Student: Which surface of the target does this nanobody cover?

Tutor: The target is a two-component response regulator from Paracoccaceae. The nanobody lies across its C-terminal helix and a neighbouring stretch of helix and loop. Every structure and change in binding we discuss comes from computation, not measurement.

Student: Here is the target: MTFSDLSVLHVEDEIIVAIETASVLADLGFGSVRVAHTLKSAESLVLAERFDVALLDVNLGNGERTIELGIALRERGTHVIFASGYNKCELGERLQSFDFIEKPLSRSDIEEVIHDILTARMSA

And the starting nanobody: QVQLVESGGGLVQPGRSLRLSCAASGYTFRYLNRAWYRQAPGKQRELVASISGKGSTYYADSVKGRFTISRDNGKNTVYLQMNSLKPEDTAVYYCNVGGPDYWGQGTQVTVSS

The two are predicted to dock like this:
């Protein structure tokens, strides 16, 4: 099974970080990699497209948070992973049921979490 | 097929301890979030504890200091050690992997004198 039939959304306000992360996601084999740098543009993409996986930086640089977006995406069947520089326990109860990667994001962290998600999905 | 099976529930007196286990089959979930939830009769299912792939933990206020979540990736199992049990802990306990995608069938914990 390949990831070529699957799509991923990455929301990250730091452009260089977003480009590096998108490159890792493309190297994993996703057929579609979409990047948003603001909550507004991410919301527009979600209205227009469906995503199999979403990798969301919890805090965007303008003080906006992606928590409600992640909840809405999961309700639609998207596998949501939050990324943050803060400890998981500091992110509040609502994030405790989600998969999580601590920043700074490494290639191996991204590969490990996404591989587990997709392998579990394919076995269902 | 991925399957989660909870065990270790039972009837115990207040103040006693139980250890719940949730064994996963099919795949080893080293990097995904694992969690315990519970549901008492007439109440909504609530988060009890969670543990990240790197071992970071969270506990609901009602169980802090009494319950400990842990994971053993070699056995593909997550545990909930429940000490100093109270009647208010009576519920069906469910384990979870990767948000709400995979759930076990539940194991009953009853704390009564």
């Amino acid at each position: 099974m390949t990831f070529s039939d699957l799509s991923v959304l990455h929301v990250e306000d730091e452009i260089i970080v977003a480009i590096e992360t998108a490159s890792v996601l493309a190297d994993l084999g996703f057929g579609s990699v979409r990047v948003a740098h603001t909550l507004k543009s991410a919301e527009s993409l979600v209205l227009a497209e469906r995503f199999d996986v979403a990798l969301l930086d919890v805090n965007l640089g303008n003080g906006e948070r992606t928590i409600e977006l992640g909840i809405a995406l999961r309700e639609r069947g998207t596998h949501v992973i939050f990324a943050s520089g803060y400890n998981k326990c500091e992110l509040g109860e609502r994030l405790q049921s989600f998969d999580f990667i601590e920043k700074p994001l490494s290639r191996s962290d991204i590969e490990e979490v996404i591989h587990d998600i997709l392998t579990a999905r394919m076995s269902a | 097929q991925v399957q989660l099976v909870e065990s270790g529930g039972g009837l115990v007196q207040p103040g006693r301890s139980l250890r719940l286990s949730c064994a996963a089959s099919g795949y080893t979930f080293r990097y995904l979030n694992r969690a315990w939830y519970r549901q008492a009769p007439g109440k909504q299912r609530e988060l009890v504890a969670s543990i990240s792939g790197k071992g970071s933990t969270y506990y609901a206020d009602s169980v802090k200091g009494r319950f400990t979540i842990s994971r053993d990736n070699g056995k593909n199992t997550v545990y909930l050690q429940m000490n100093s049990l109270k009647p208010e802990d009576t519920a069906v306990y469910y384990c979870n992997v990767g948000g709400p995608d995979y759930w076990g069938q539940g194991t009953q914990v009853t704390v009564s004198s």

I number each chain sequentially, without an antibody scheme, and call the best design so far the parent. What is the expected effect of arginine in place of the binder's Gly98?

Tutor: It is expected to diminish binding greatly. This CDR3 glycine only grazes the target's Ser97 and Asp99, and with arginine no reliable bound arrangement emerges. There may be too little room for a long side chain.

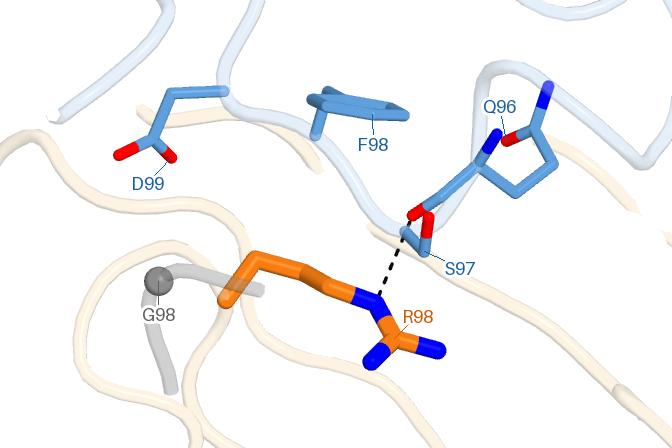
Arginine in place of Gly98 near target Ser97 and Asp99, with the old side chain gray, the new orange and target residues blue. In every panel, a dashed line is a polar contact in that particular model; the text follows the consensus of the predictions, so the two can differ.

Student: Would you expect phenylalanine in place of Tyr102 to loosen the binder's hold?

Tutor: No, the predicted hold is about the same, so the parent stays. This CDR3 tyrosine hydrogen-bonds to the backbone of target Ala120 and rests against Ala124. Phenylalanine loses the bond but lies against both alanines, suggesting that the ring is enough.

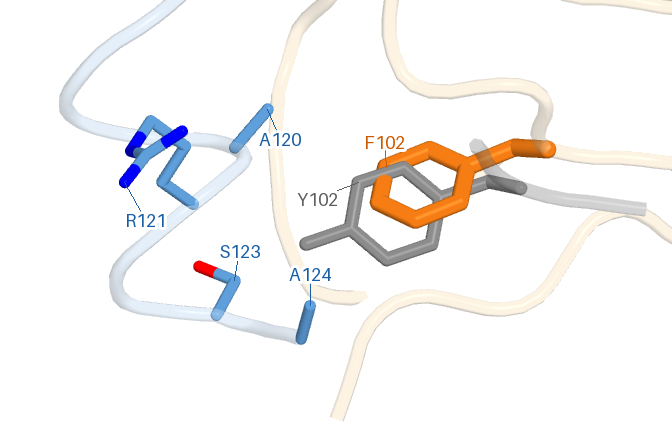
Phenylalanine in place of Tyr102, with target Ala120 and Ala124.

Student: What does lysine in place of Gly98 do to affinity?

Tutor: It sharply reduces predicted affinity. Glycine's light contact gives way to a complex too uncertain to interpret. A positive charge might seem suited to the target's nearby Asp99, but neither lysine nor arginine is accommodated.

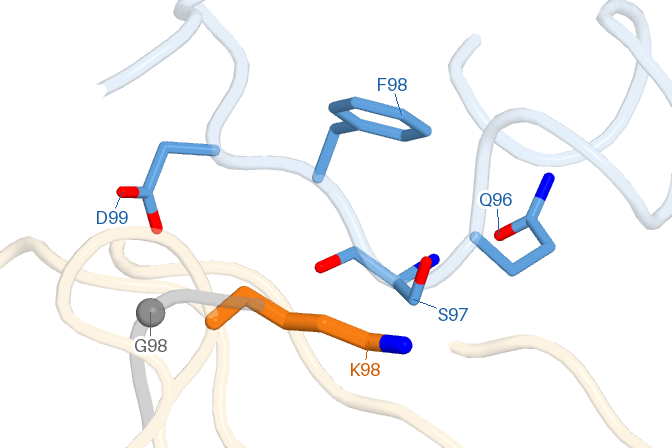
Lysine in place of Gly98, laid onto the parent's pose, with target Gln96 through Asp99.

Student: With tyrosine in place of Phe29, how does the mutant compare with the parent?

Tutor: It is predicted to bind better and becomes the parent. In CDR1, phenylalanine only brushes the target's Asp116 and Ala120, whereas tyrosine settles against Ala120. No hydrogen bond appears for the hydroxyl, so closer packing on the helix is the likelier explanation.

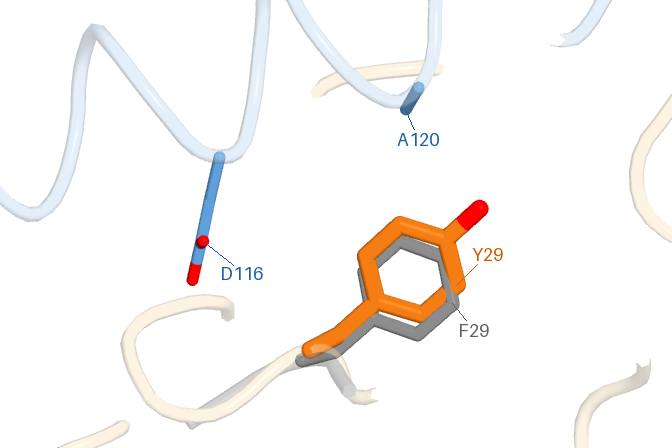
Tyrosine in place of Phe29, with target Asp116 and Ala120.

Student: What's the effect of leucine in place of Tyr31?

Tutor: Negative, and strongly so in the prediction. This CDR1 tyrosine lies across the target's Glu112, Val113 and Asp116, while its backbone bonds to Asp116. The mutant has no dependable docked position. Leucine is hydrophobic, but probably cannot cover the helix as a broad, flat ring does.

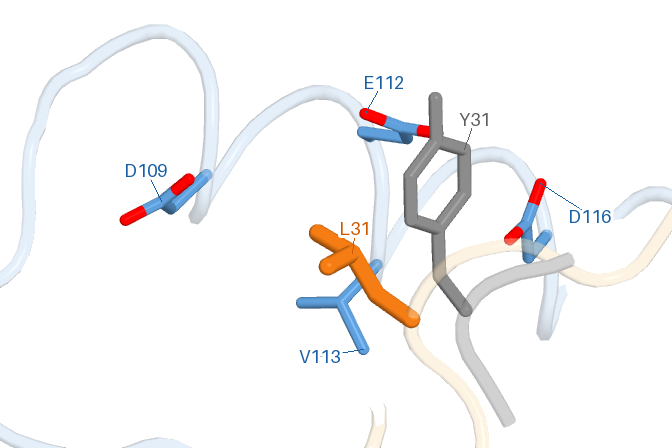
Leucine in place of Tyr31, with target Glu112, Val113 and Asp116.

Student: What should I expect from tryptophan in place of Arg30 together with glutamine in place of Tyr31?

Tutor: Much weaker predicted binding. Both original CDR1 residues bond to target Asp116 through their backbones, and the mutant cannot be placed with confidence. Losing the tyrosine ring again is a plausible cause, though the two mutations cannot be separated.

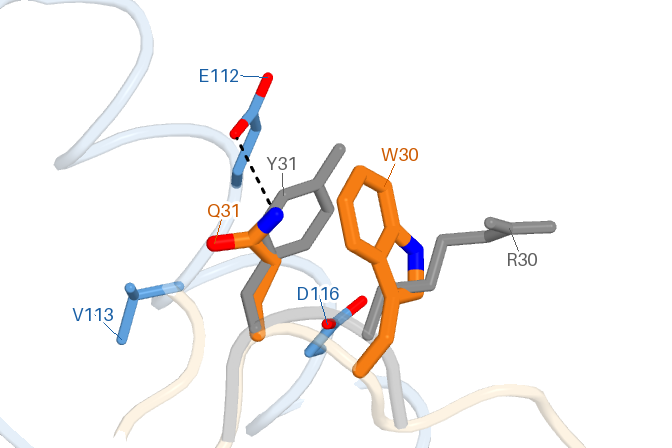
Tryptophan in place of Arg30 and glutamine in place of Tyr31, with target Glu112, Val113 and Asp116.

Student: Now that the parent carries Tyr29, would arginine in place of Gly98 loosen its hold?

Tutor: Yes, the modelled hold loosens greatly. Glycine still skims the target's Ser97 and Asp99, and arginine again leaves no credible complex. The improvement in CDR1 does not offset this CDR3 mutation.

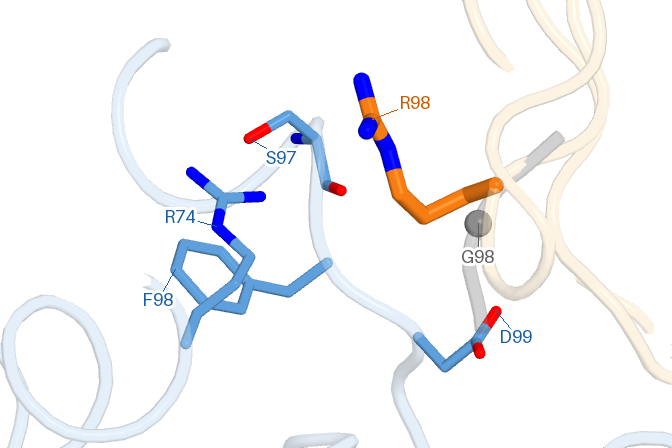
Arginine in place of Gly98, with target Arg74, Ser97, Phe98 and Asp99.

Student: What does tyrosine in place of Pro100 do to affinity?

Tutor: It lowers the computed affinity. The CDR3 proline sits against target Ala120, while tyrosine touches and hydrogen-bonds to His79 instead. Binder Tyr37 gains a bond to target Ser97, but binder Ser50, Ser52 and Gly99 lose links to target Gln96, Lys88 and His79, respectively. The gains apparently fail to repay those losses.

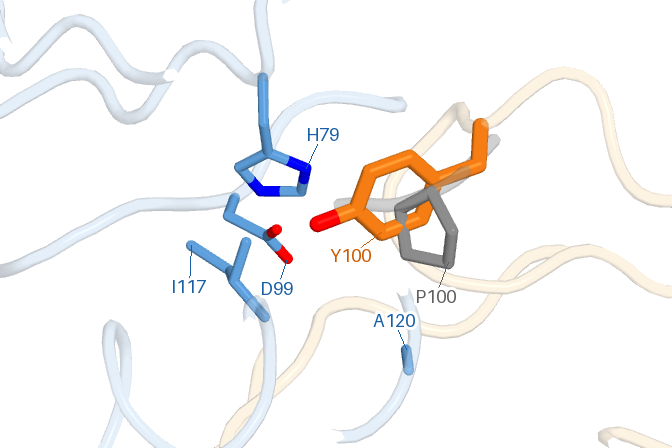
Tyrosine in place of Pro100, with target His79 and Ala120.

Student: How does the binder compare after putting asparagine in place of Gly98?

Tutor: It is predicted to bind far worse than the parent. Where glycine sits lightly by the target's Ser97 and Asp99, even this smaller, neutral replacement yields no trustworthy arrangement. Charge alone therefore cannot explain this position. The loop may need glycine's tiny size or its backbone freedom.

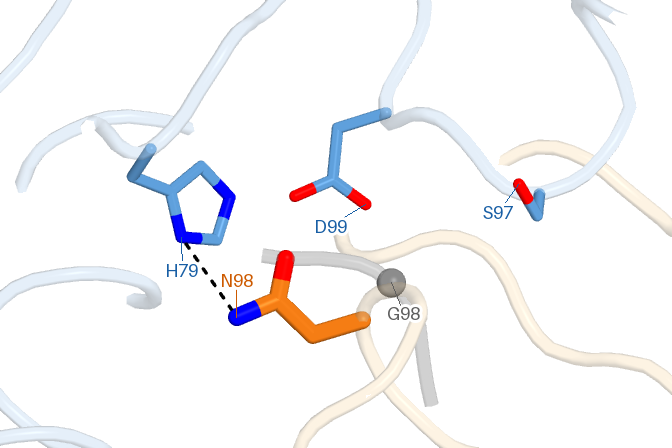
Asparagine in place of Gly98, with target His79, Ser97 and Asp99.

Student: Briefly, what's the effect of lysine in place of Arg30 plus arginine in place of Asp101?

Tutor: About neutral, as predicted, so neither is kept. Lysine preserves the backbone bond to target Asp116. In CDR3, Asp101 has no steady contact, while arginine reaches target Arg74, bringing two positive charges together. Packing and repulsion may cancel.

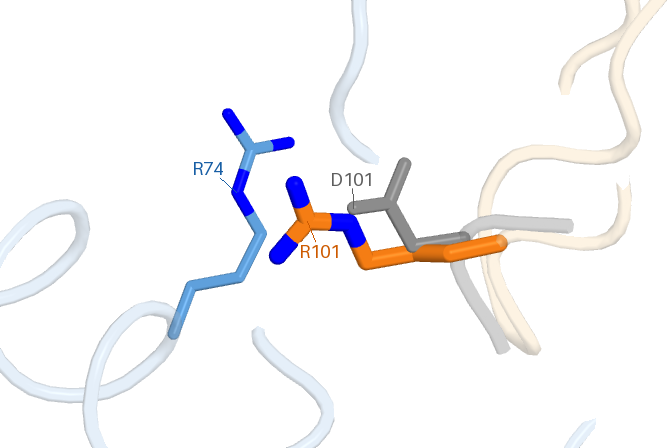
Arginine in place of Asp101, with target Arg74.

Student: What is the expected effect of serine in place of Asp101?

Tutor: It is expected to enhance binding, and this mutant becomes the parent. Neither residue touches the target steadily, so direct contacts do not explain the gain. Elsewhere, binder Ser56 now meets target Lys88 and binder Pro100 meets target His79, which may reflect a subtle reseating.

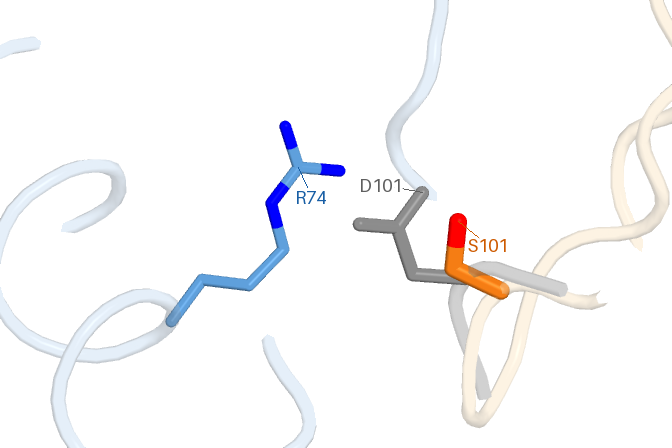
Serine in place of Asp101, with target Arg74.

Student: Would glycine in place of Lys54, with threonine in place of Ser56, loosen the hold?

Tutor: Yes, it is predicted to loosen. In CDR2, glycine gives up lysine's salt bridge to target Asp109. Serine touches target Lys88 and bonds to its backbone, whereas threonine only grazes Asn87 and Cys89. Other contacts come and go, and neither mutation can be blamed alone.

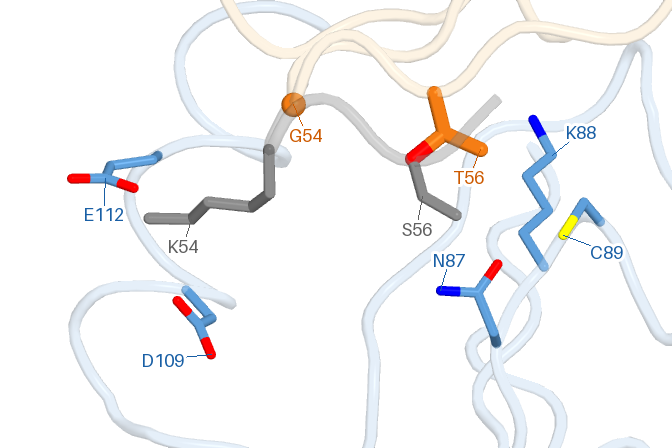
Glycine in place of Lys54 and threonine in place of Ser56, with target Asn87, Lys88, Cys89 and Asp109.

Student: What does tyrosine in place of Leu32 do to affinity?

Tutor: Predicted affinity falls steeply. This CDR1 leucine nestles against the target's Asp116 and Ile117, and with tyrosine the binder finds no convincing position. A longer, rigid ring with a polar tip probably does not fit there.

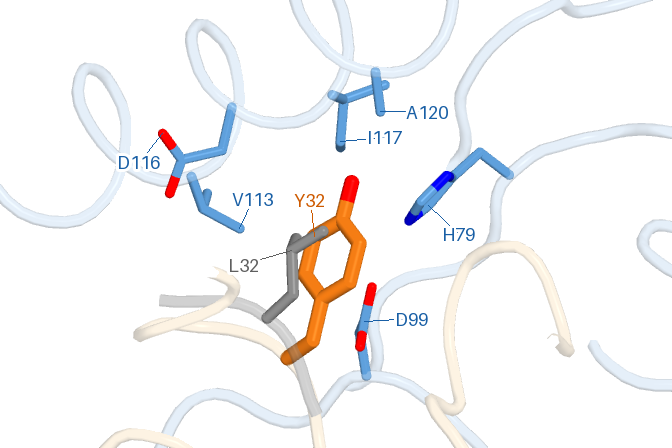
Tyrosine in place of Leu32, with target Asp99, Asp116 and Ile117.

Student: With leucine in place of Tyr58, how does the mutant compare?

Tutor: It is expected to bind far worse than the parent. The CDR2 tyrosine spreads over the target's Cys89, Gly92, Glu93 and Gln96. Leucine leaves the docking unresolved, perhaps because this partly polar surface suits a wide ring better than a short, branched chain.

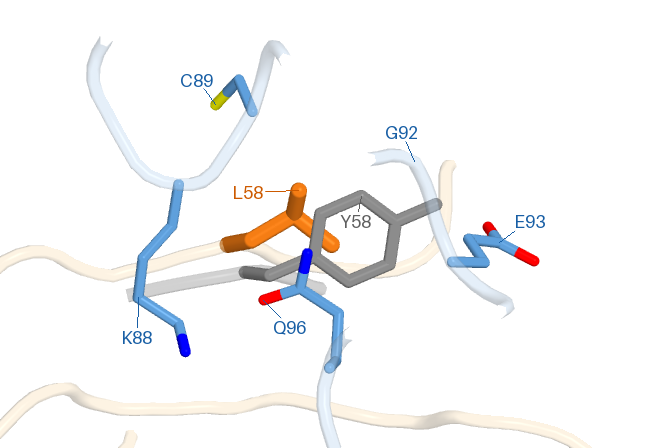
Leucine in place of Tyr58, with target Cys89, Gly92, Glu93 and Gln96.

Student: In short, what's the effect of threonine in place of both Asn33 and Gly99?

Tutor: Strongly negative, by prediction. In CDR1, Asn33 bonds to the target's Lys88, Asp99 and Gln96 backbone. Threonine keeps the first two bonds but trades the third for the Phe98 backbone. In CDR3, Gly99's backbone bond to target Asp99 gives way to contact with His79. With contacts shifting elsewhere too, the cause of so large a drop is unclear.

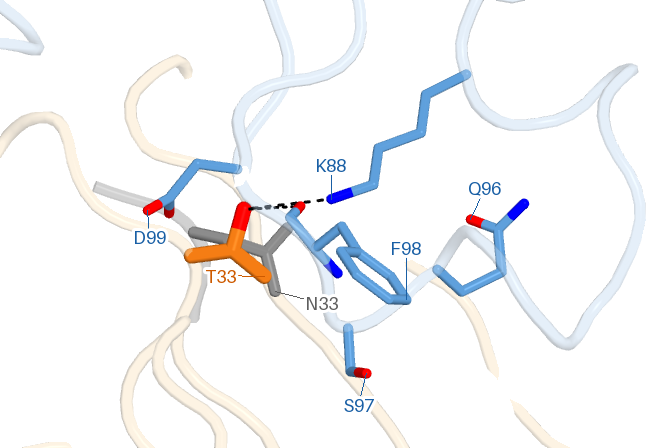
Threonine in place of Asn33, with target Lys88 and Gln96 through Asp99.

Student: What is the expected effect of histidine in place of Tyr29?

Tutor: It is expected to diminish binding greatly. Tyrosine rests on target Ala120, while histidine just brushes Asp116. Phenylalanine also makes only light contact here, so reach may matter, and histidine's smaller, more polar ring may suit the alanine least.

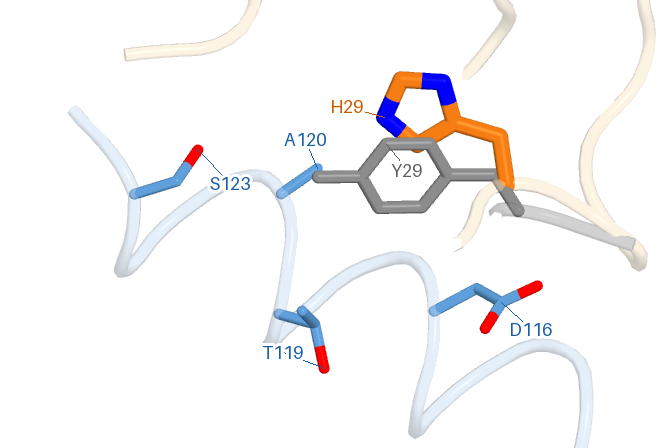
Histidine in place of Tyr29, with target Asp116, Thr119 and Ala120.

Student: Would serine in place of both Tyr27 and Asn96 loosen the hold?

Tutor: No, the predicted hold tightens, and both are kept. In CDR1, Tyr27 bonds to target Asp116 and leans on Thr119, which serine only skims. In CDR3, serine loses Asn96's faint contact with target Ser97.

The binder shifts, however. Its Val2 gains packing and a backbone bond with target Ala120, and its Ser25 bonds to target Ser123, while some links to target Glu93 and Gln96 disappear. Smaller side chains may permit a better seating, but neither mutation can be credited alone.

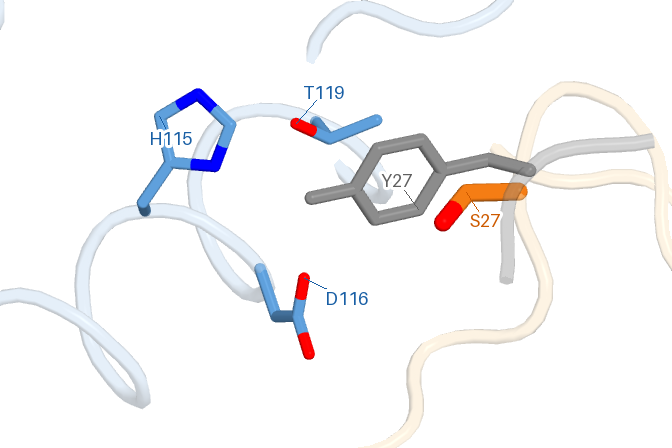
Serine in place of Tyr27, with target His115, Asp116 and Thr119.

Student: Which design comes out best overall?

Tutor: That last mutant, carrying Ser27, Tyr29, Ser96 and Ser101. It is predicted to bind far better than the starting design, with moderate confidence in its interface.

Its sequence is: QVQLVESGGGLVQPGRSLRLSCAASGSTYRYLNRAWYRQAPGKQRELVASISGKGSTYYADSVKGRFTISRDNGKNTVYLQMNSLKPEDTAVYYCSVGGPSYWGQGTQVTVSS

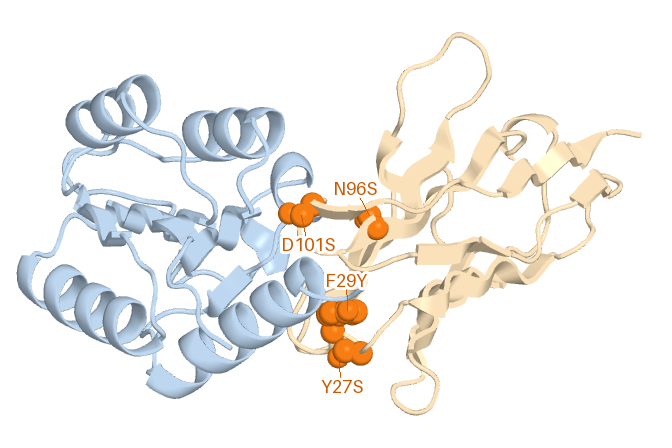
The whole final complex, with the target pale blue, the binder pale orange and side chains differing from the start as orange spheres.

Student: So what does this target want from a binder?

Tutor: Along its C-terminal helix, the predictions favor binder Tyr29 against Ala120, Tyr31 across Glu112, Val113 and Asp116, and compact Leu32 beside Ile117. Binder positions 30 and 31 hold target Asp116 through their backbones, and position 102 accepts tyrosine or phenylalanine.

On the neighbouring patch, they favor Tyr58 over target Glu93 and Gln96, and Asn33 bonding to target Lys88 and the loop around Asp99. In the binder, they also favor glycine at 98, proline at 100, serine at 101, and serines at 27 and 96 as a pair.

They argue against adding a side chain at binder position 98, shrinking the tyrosines at 29, 31 or 58, putting tyrosine at 32 or 100, and the paired replacements tried for Lys54 with Ser56 and Asn33 with Gly99.